# Reshaping a nanobody against an AsnC family regulator

The target is an AsnC family transcriptional regulator from Paracoccaceae, possibly a single domain of it. Its site comprises an exposed strand, a nearby helix and the segment joining them.

Target sequence: MALVFVQIRCTPGRTYEVADAIWDREVVSELYSTSGEYDLIAKVYIPEGEDVGHYLSSRLFDIDGIQRTLTTMTFKAF

Starting nanobody: QVQLVESGGGLVQAGGSLRLSCAASGFSESNSVFYWYRQAPGKEREWVAAIDNDGGSTRYADSVKGRFTISRDNAKNTVYLQMNSLKPEDTAVYYCNVWVQLSLFDWEGYWGQGTQVTVSA

In silico complex, binder last:
């Protein structure tokens, strides 16, 4: 399993609606609202053998209200 | 700038067929994933179908499975929605949506203006 963090920008005024939809997909282990250019950050475990881009796009991009994502790969947990 | 232009909408009787097109421009050979959404009057926009970058993986909302087919022509940068066995509840504005990889881990979604589909009883 690989761990990534996904920052998510939402349509203004729809952040909590989008957060509920993301959570209901059962794809994220943790989900937080954030300040700054993005509105949410998600902690996502990627199954071994999966392409990170395909795994996320197939599970997130069909949720209305998501405008942009930025994925941060991780390498080592301390 | 990314642009999406939908076409092919119109008025059709129940049981009929339409083929929607979405011509995309303004991005190079980046990875892209296309979606069709629809919005009926007074309702929230809902997802209908998806096709990945290579055209090998498609997904459909349960309400359209077996009736609608999404496909893409990467040479023309165009996505299609073949709609068969149309029902009055398929009446909506249909929107093309593309997610484009701006960089290795940065994706952004873009929308077309929509095309009206009206299915009469």
């Amino acid at each position: 399993m690989a761990l990534v963090f996904v920052q998510i920008r939402c349509t203004p005024g729809r952040t909590y609606e989008v957060a509920d939809a993301i959570w209901d997909r059962e794809v994220v282990s943790e989900l937080y609202s954030t300040s700054g250019e993005y509105d949410l950050i998600a902690k996502v475990y990627i199954p071994e053998g999966e392409d990170v881009g395909h795994y996320l796009s197939s599970r997130l991009f069909d949720i209305d209200g998501i405008q942009r994502t930025l994925t941060t790969m991780t390498f080592k947990a301390f | 700038q990314v642009q999406l232009v939908e076409s092919g909408g119109g008025l059709v009787q129940a049981g009929g067929s339409l083929r929607l097109s979405c011509a995309a421009s303004g991005f190079s050979e980046s990875n892209s994933v296309f979606y069709w959404y629809r919005q009926a009057p007074g309702k929230e926009r809902e997802w209908v179908a998806a096709i990945d970058n290579d055209g090998g993986s498609t997904r459909y909302a349960d309400s359209v499975k077996g009736r609608f087919t999404i496909s893409r022509d990467n040479a023309k940068n165009t996505v299609y929605l073949q709609m068969n066995s149309l029902k009055p509840e398929d009446t909506a504005v249909y929107y093309c949506n593309v997610w484009v990889q701006l960089s290795l881990f940065d994706w952004e979604g873009y929308w077309g203006q929509g095309t009206q589909v009206t299915v009469s009883a």

All structures and outcomes here are predicted by computation, not measured. Numbering runs sequentially along each chain, without an antibody scheme.

Initially, the binder's CDR3 loop pairs backbone to backbone with target Gln67, Thr69 and Thr71, while its aromatic residues gather around target Phe61 and Asp62. Each variant is made from, and compared with, the best design so far, called the template.

## R59T/D106Y

Problem: Is the R59T/D106Y variant predicted to strengthen or weaken binding?

Solution: Neither; predicted binding stays about the same. In CDR2, Thr59 loses arginine's salt bridge to target Asp62 and hydrogen bond to target Ser58. Binder Tyr106 hydrogen-bonds to target Arg68 in place of a salt bridge, and binder Glu108 disengages from target Arg9. Tyrosine's added contact with Arg68 may offset these losses. The template stays.

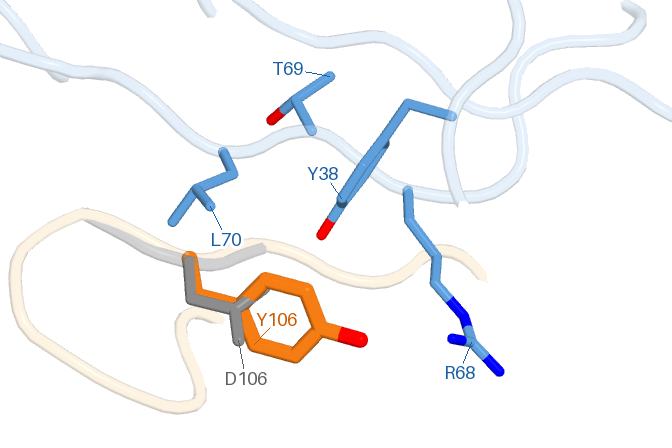
D106Y is shown near target Tyr38, Arg68 and Leu70, with the old side chain gray, the new one orange and target residues blue. In every panel, a dashed line is a polar contact in that particular model; the text counts only contacts that most of the models share.

## F105L/G109L

Problem: If F105L/G109L were the only difference from the template, would binding remain the same?

Solution: Yes, roughly, according to the prediction. Binder Leu105 touches target Thr71 and Met73 as phenylalanine does, and binder Leu109 adds contact with target Gln67. Both keep their backbone pairing, though binder Tyr37 loses its hydrogen bond to target Phe61. Neither change is kept.

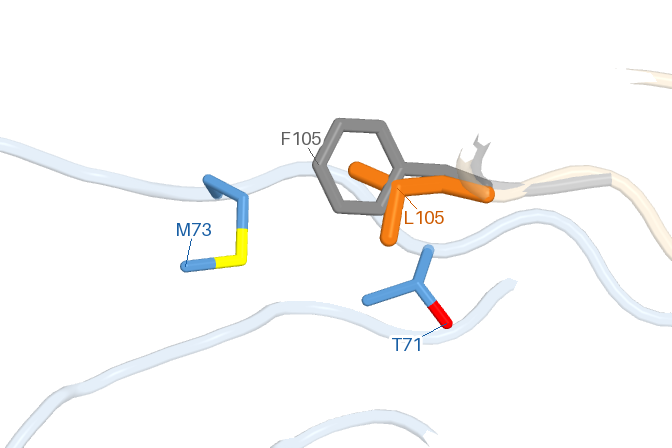
F105L is shown beside target Thr71 and Met73.

## F105G/D106E

Problem: After F105G/D106E, does the binder attach better than before?

Solution: Yes, it is predicted to attach better. Binder Gly105 gives up the ring's contacts but keeps the backbone bond to target Thr71. Binder Glu106 retains the salt bridge to target Arg68 and gains a hydrogen bond to target Tyr38. Its longer reach may help, though neither change is tested alone. This becomes the template.

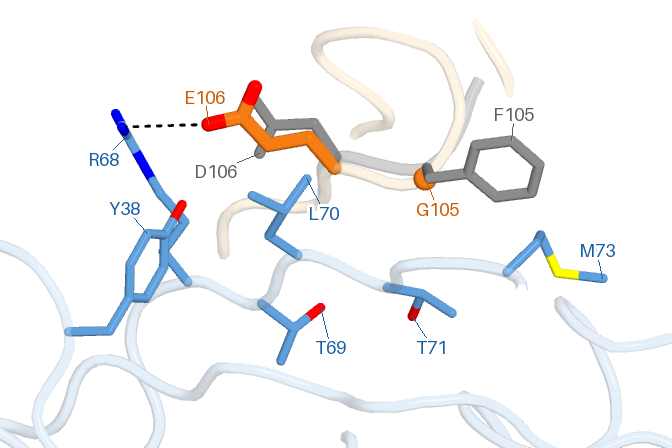
F105G/D106E is shown with target Tyr38, Arg68, Leu70, Thr71 and Met73.

## L104P

Problem: Does the L104P variant retain less affinity than the template?

Solution: No, its predicted affinity is higher, and the change is kept. Neither residue at this CDR3 position steadily touches the target, and binder Glu108 loses its salt bridge to target Arg68, so contacts do not explain the gain. Proline restricts the backbone and may favor the loop's bound shape.

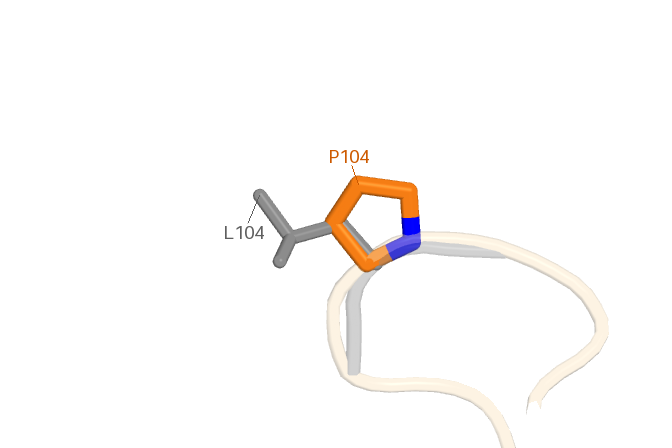
L104P is shown with no target residue close enough to draw.

## G105Y/E108D

Problem: Is the interaction likely to be reinforced by G105Y/E108D?

Solution: No, it is predicted to be severely undermined, and the template stands. In the template, binder Gly105 pairs with target Thr71 and binder Glu108 lies against target Arg68. The variant cannot be placed reliably, so its contacts are unknown. Tyrosine's bulk or aspartate's shorter reach could be responsible.

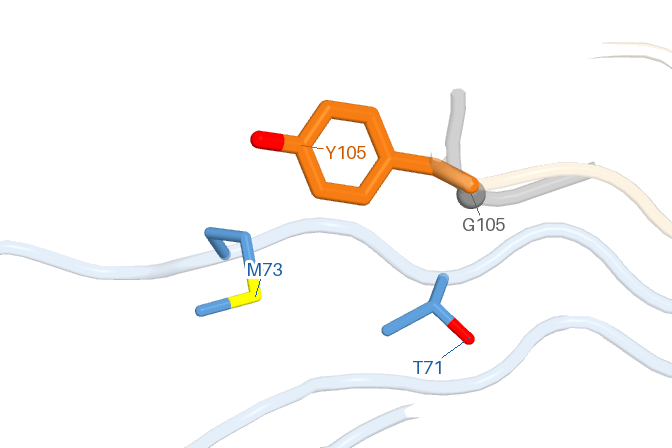
G105Y is shown with target Thr71 and Met73.

## S57H/W107S

Problem: Would S57H/W107S strengthen the binder's grip?

Solution: No, the modelled grip weakens greatly. In CDR2, binder Ser57 grazes target His54, whereas histidine finds no lasting partner. Binder Ser107 keeps the backbone bond to target Thr69 but loses tryptophan's contact with target Phe61. The binder shifts, drawing its Tyr35 off target Phe61 and Asp62. Losing the large ring is the likelier cause, though it is not isolated. Both changes are dropped.

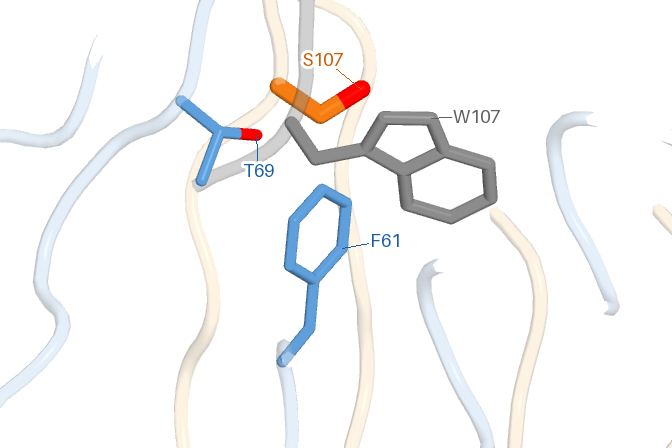
W107S is shown with target Phe61 and Thr69.

## G105E/E106F

Problem: Is G105E/E106F predicted to strengthen or weaken binding?

Solution: Neither; predicted binding is similar, so the template stays. Binder Glu105 preserves the backbone bond to target Thr71. Binder Phe106 forfeits the salt bridge but lies across target Arg68, Thr69 and Leu70, suggesting that nonpolar contact can replace charge here.

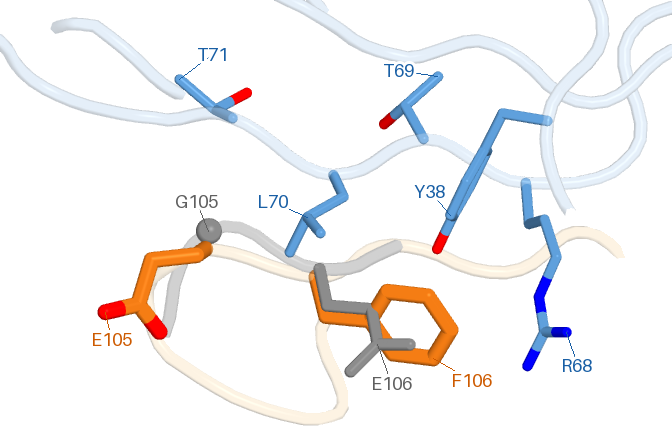
G105E/E106F is shown with target Tyr38, Arg68, Thr69, Leu70 and Thr71.

## Q101E/G109S

Problem: With Q101E/G109S as the only difference, would binding remain the same?

Solution: No, it is predicted to increase greatly, and both changes carry forward. Binder Ser109 keeps glycine's backbone bond to target Gln67 and now also rests against that residue. Binder position 101 has no steady contact before or after. Serine may stabilize the paired strand, or the added negative charge may suit the target's arginines; their shares cannot be separated.

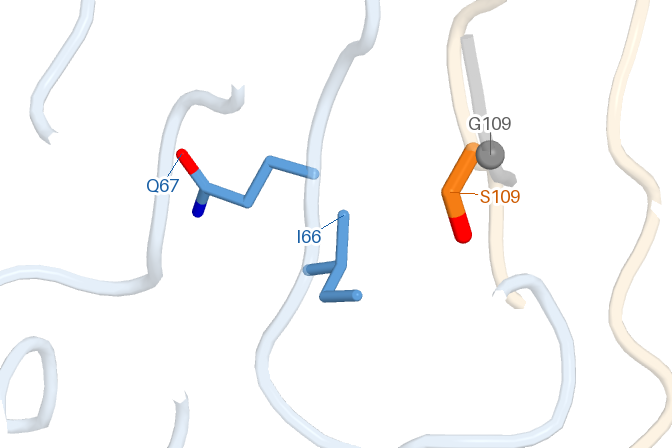
G109S is shown beside target Ile66 and Gln67.

## L102F

Problem: Does the binder attach better after L102F?

Solution: No, it is expected to attach about as before. In CDR3, Phe102 settles against target Arg68, which leucine only brushes, while binder Glu106 loses its salt bridge to that arginine. The effects may cancel, and leucine stays.

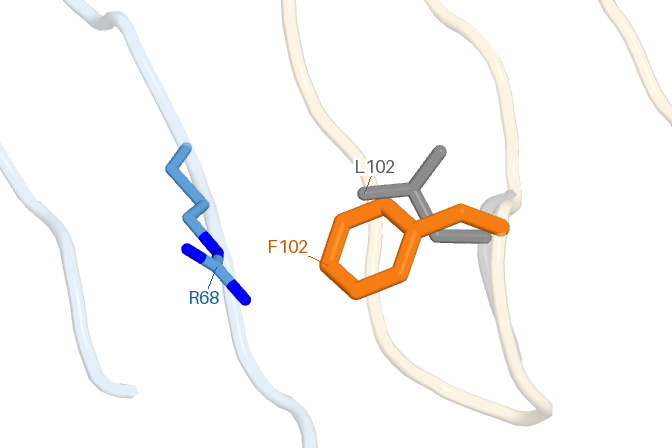
L102F is shown beside target Arg68.

## V33I/E106L

Problem: Does V33I/E106L retain less affinity than the template?

Solution: No, it holds more predicted affinity and becomes the template. In CDR1, Val33 skims target Ser57, whereas the longer Ile33 reaches target Phe61. Binder Leu106 trades the salt bridge for nonpolar contact along target Arg68 and Leu70, and binder Tyr35 loses its hydrogen bond to target Ser57. Better hydrophobic coverage at either changed position may outweigh the polar losses.

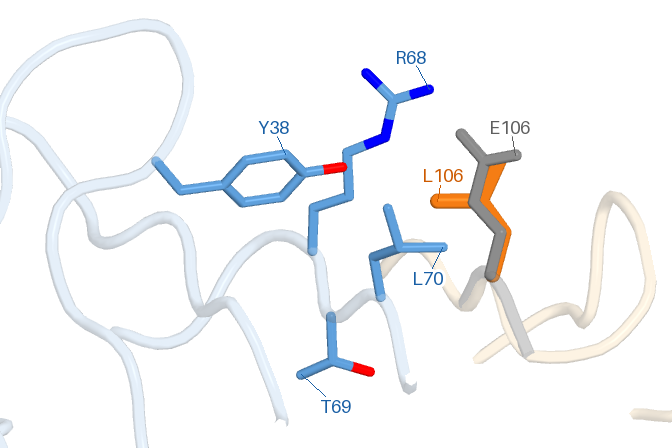
E106L is shown with target Tyr38, Arg68, Thr69 and Leu70.

## G105V

Problem: Is G105V likely to reinforce the interaction?

Solution: No, the prediction leaves it about as is. Binder Val105 adds side-chain contact with target Thr71 and keeps the backbone bond, which suggests that this position contributes mainly through its backbone. Glycine stays.

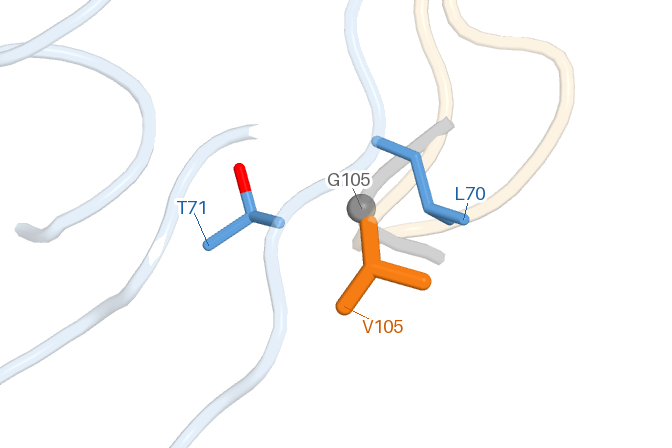
G105V is shown beside target Leu70 and Thr71.

## Y35R/E108W

Problem: Would Y35R/E108W tighten the binder's grip?

Solution: No, the predicted grip is far weaker, and neither change is kept. Binder Arg35 stays against target Phe61 and Asp62 and adds hydrogen bonds to the target backbone, but binder Arg59 loses its salt bridge to Asp62. Binder Trp108 still touches target Arg68, yet lacks the salt bridges that this template's Glu108 makes to target Arg9 and Arg68. Disrupted charge pairing is a plausible cause.

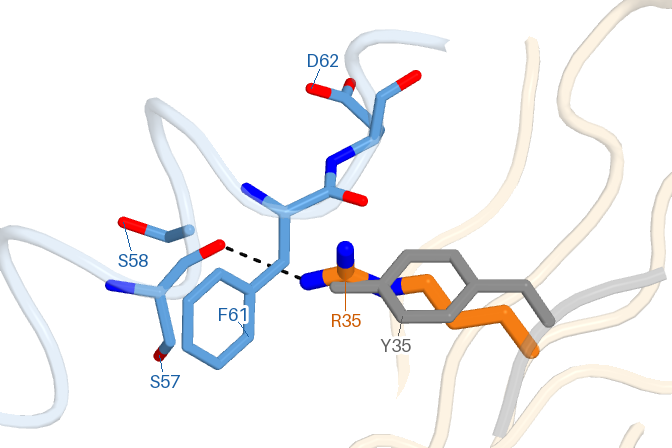
Y35R is shown with target Ser57, Ser58, Phe61 and Asp62.

## L106F/E108Q

Problem: Is L106F/E108Q predicted to strengthen or weaken binding?

Solution: It is predicted to weaken it, so the template stands. Binder Phe106 covers target Arg68 and Leu70 as leucine does. Binder Gln108 hydrogen-bonds to target Gln67 and Arg68 but cannot form salt bridges. Since glutamine is close to glutamate in size, the missing charge is the likely reason.

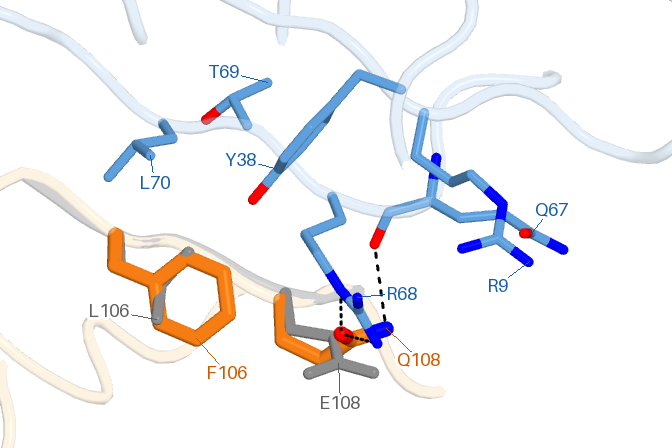
L106F/E108Q is shown with target Arg9, Gln67, Arg68 and Leu70.

## G105M/L106F

Problem: If only G105M/L106F were introduced, would binding remain the same?

Solution: Yes, computed binding is about level, and neither change is adopted. Binder Met105 keeps the backbone pairing and adds contact with target Val52 and Thr71, while binder Phe106 again covers target Arg68 and Leu70. Tolerance of phenylalanine here points toward E108Q as the previous variant's liability.

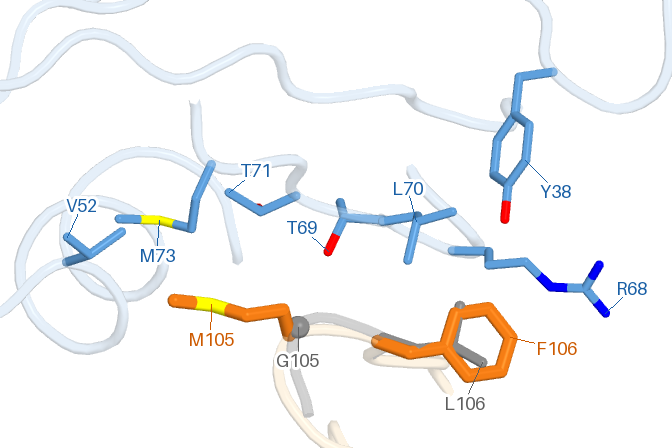
G105M/L106F is shown with target Val52, Arg68, Leu70 and Thr71.

## Y35G/L106V

Problem: After Y35G/L106V, does the binder attach better?

Solution: No, modelled attachment is about as before. Binder Gly35 loses tyrosine's contact with target Phe61 and Asp62, and the shorter Val106 only grazes the target strand. Binder Tyr37 loses its hydrogen bond to target Asp62, while binder Arg59 gains contact with target Ser58. The contacts do not explain why so little changes. The template stays.

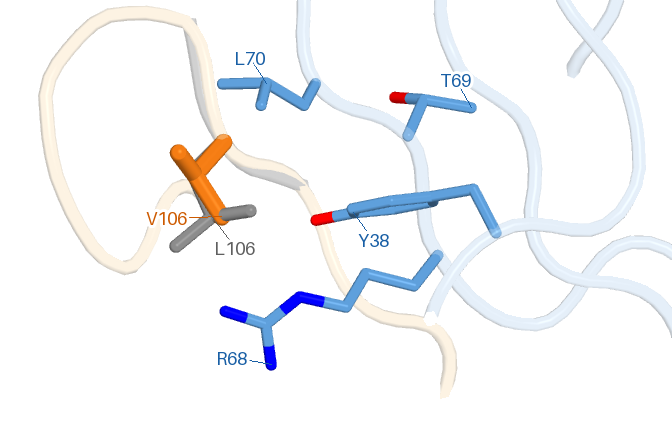
L106V is shown with target Tyr38, Arg68, Thr69 and Leu70.

## D52W/E108Y

Problem: Does D52W/E108Y retain less affinity than the template?

Solution: Yes, its predicted affinity is lower, and it is set aside. In CDR2, Asp52 has no steady partner, whereas Trp52 meets target His54 and Ser58 and hydrogen-bonds to target Ser57. Binder Tyr108 hydrogen-bonds to target Arg68 but loses glutamate's salt bridges, and binder Leu106 slips off Arg68. These losses probably outweigh the new contacts.

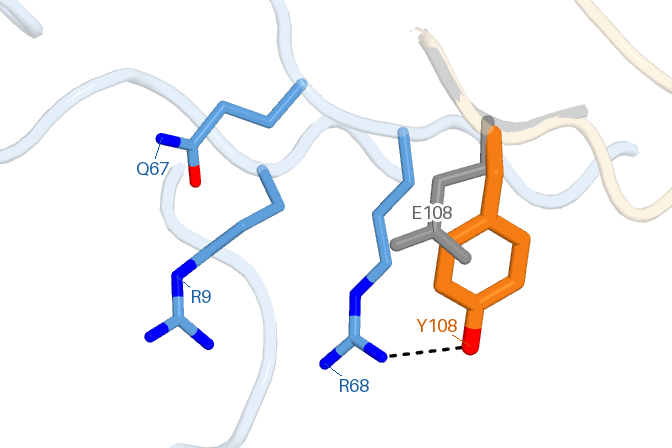
E108Y is shown with target Arg9, Gln67 and Arg68.

## What the target wants from a binder

The best design carries V33I/Q101E/L104P/F105G/D106L/G109S. It is predicted to bind far better than the start, with a confidently modelled interface.

Final sequence: QVQLVESGGGLVQAGGSLRLSCAASGFSESNSIFYWYRQAPGKEREWVAAIDNDGGSTRYADSVKGRFTISRDNAKNTVYLQMNSLKPEDTAVYYCNVWVELSPGLWESYWGQGTQVTVSA

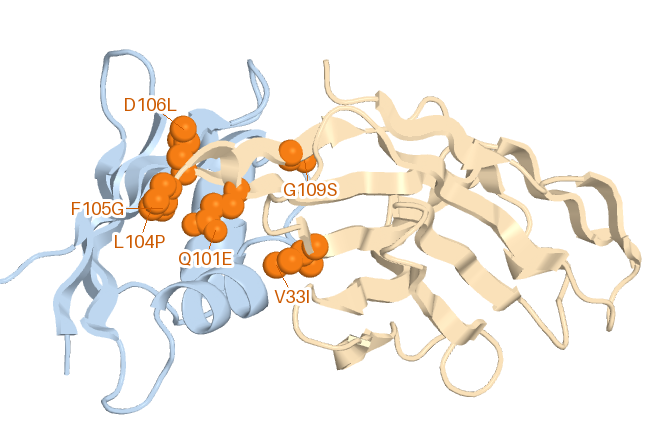
The final complex is shown with the target pale blue, the binder pale orange and side chains that differ from the start as orange spheres.

The predictions favor a CDR3 whose positions 105, 107 and 109 pair with the target strand's backbone. Binder Ile33, Trp99 and Trp107 give target Phe61 a hydrophobic surround, while binder Arg45 and Arg59 complement target Asp64 and Asp62. Trp99 and Arg45 are never varied, so their importance is inferred from contacts alone.

Within the binder's loop, the predictions favor proline at 104, Glu101 together with Ser109, and leucine at 106 alongside Ile33, although 106 tolerates several kinds of side chain. Glycine suffices at 105, and extra bulk there or at 102 brings no predicted gain. They argue against shrinking Trp107 or replacing Glu108, which faces target Arg9 and Arg68: every variant that does so has weaker predicted binding, though each also carries another change.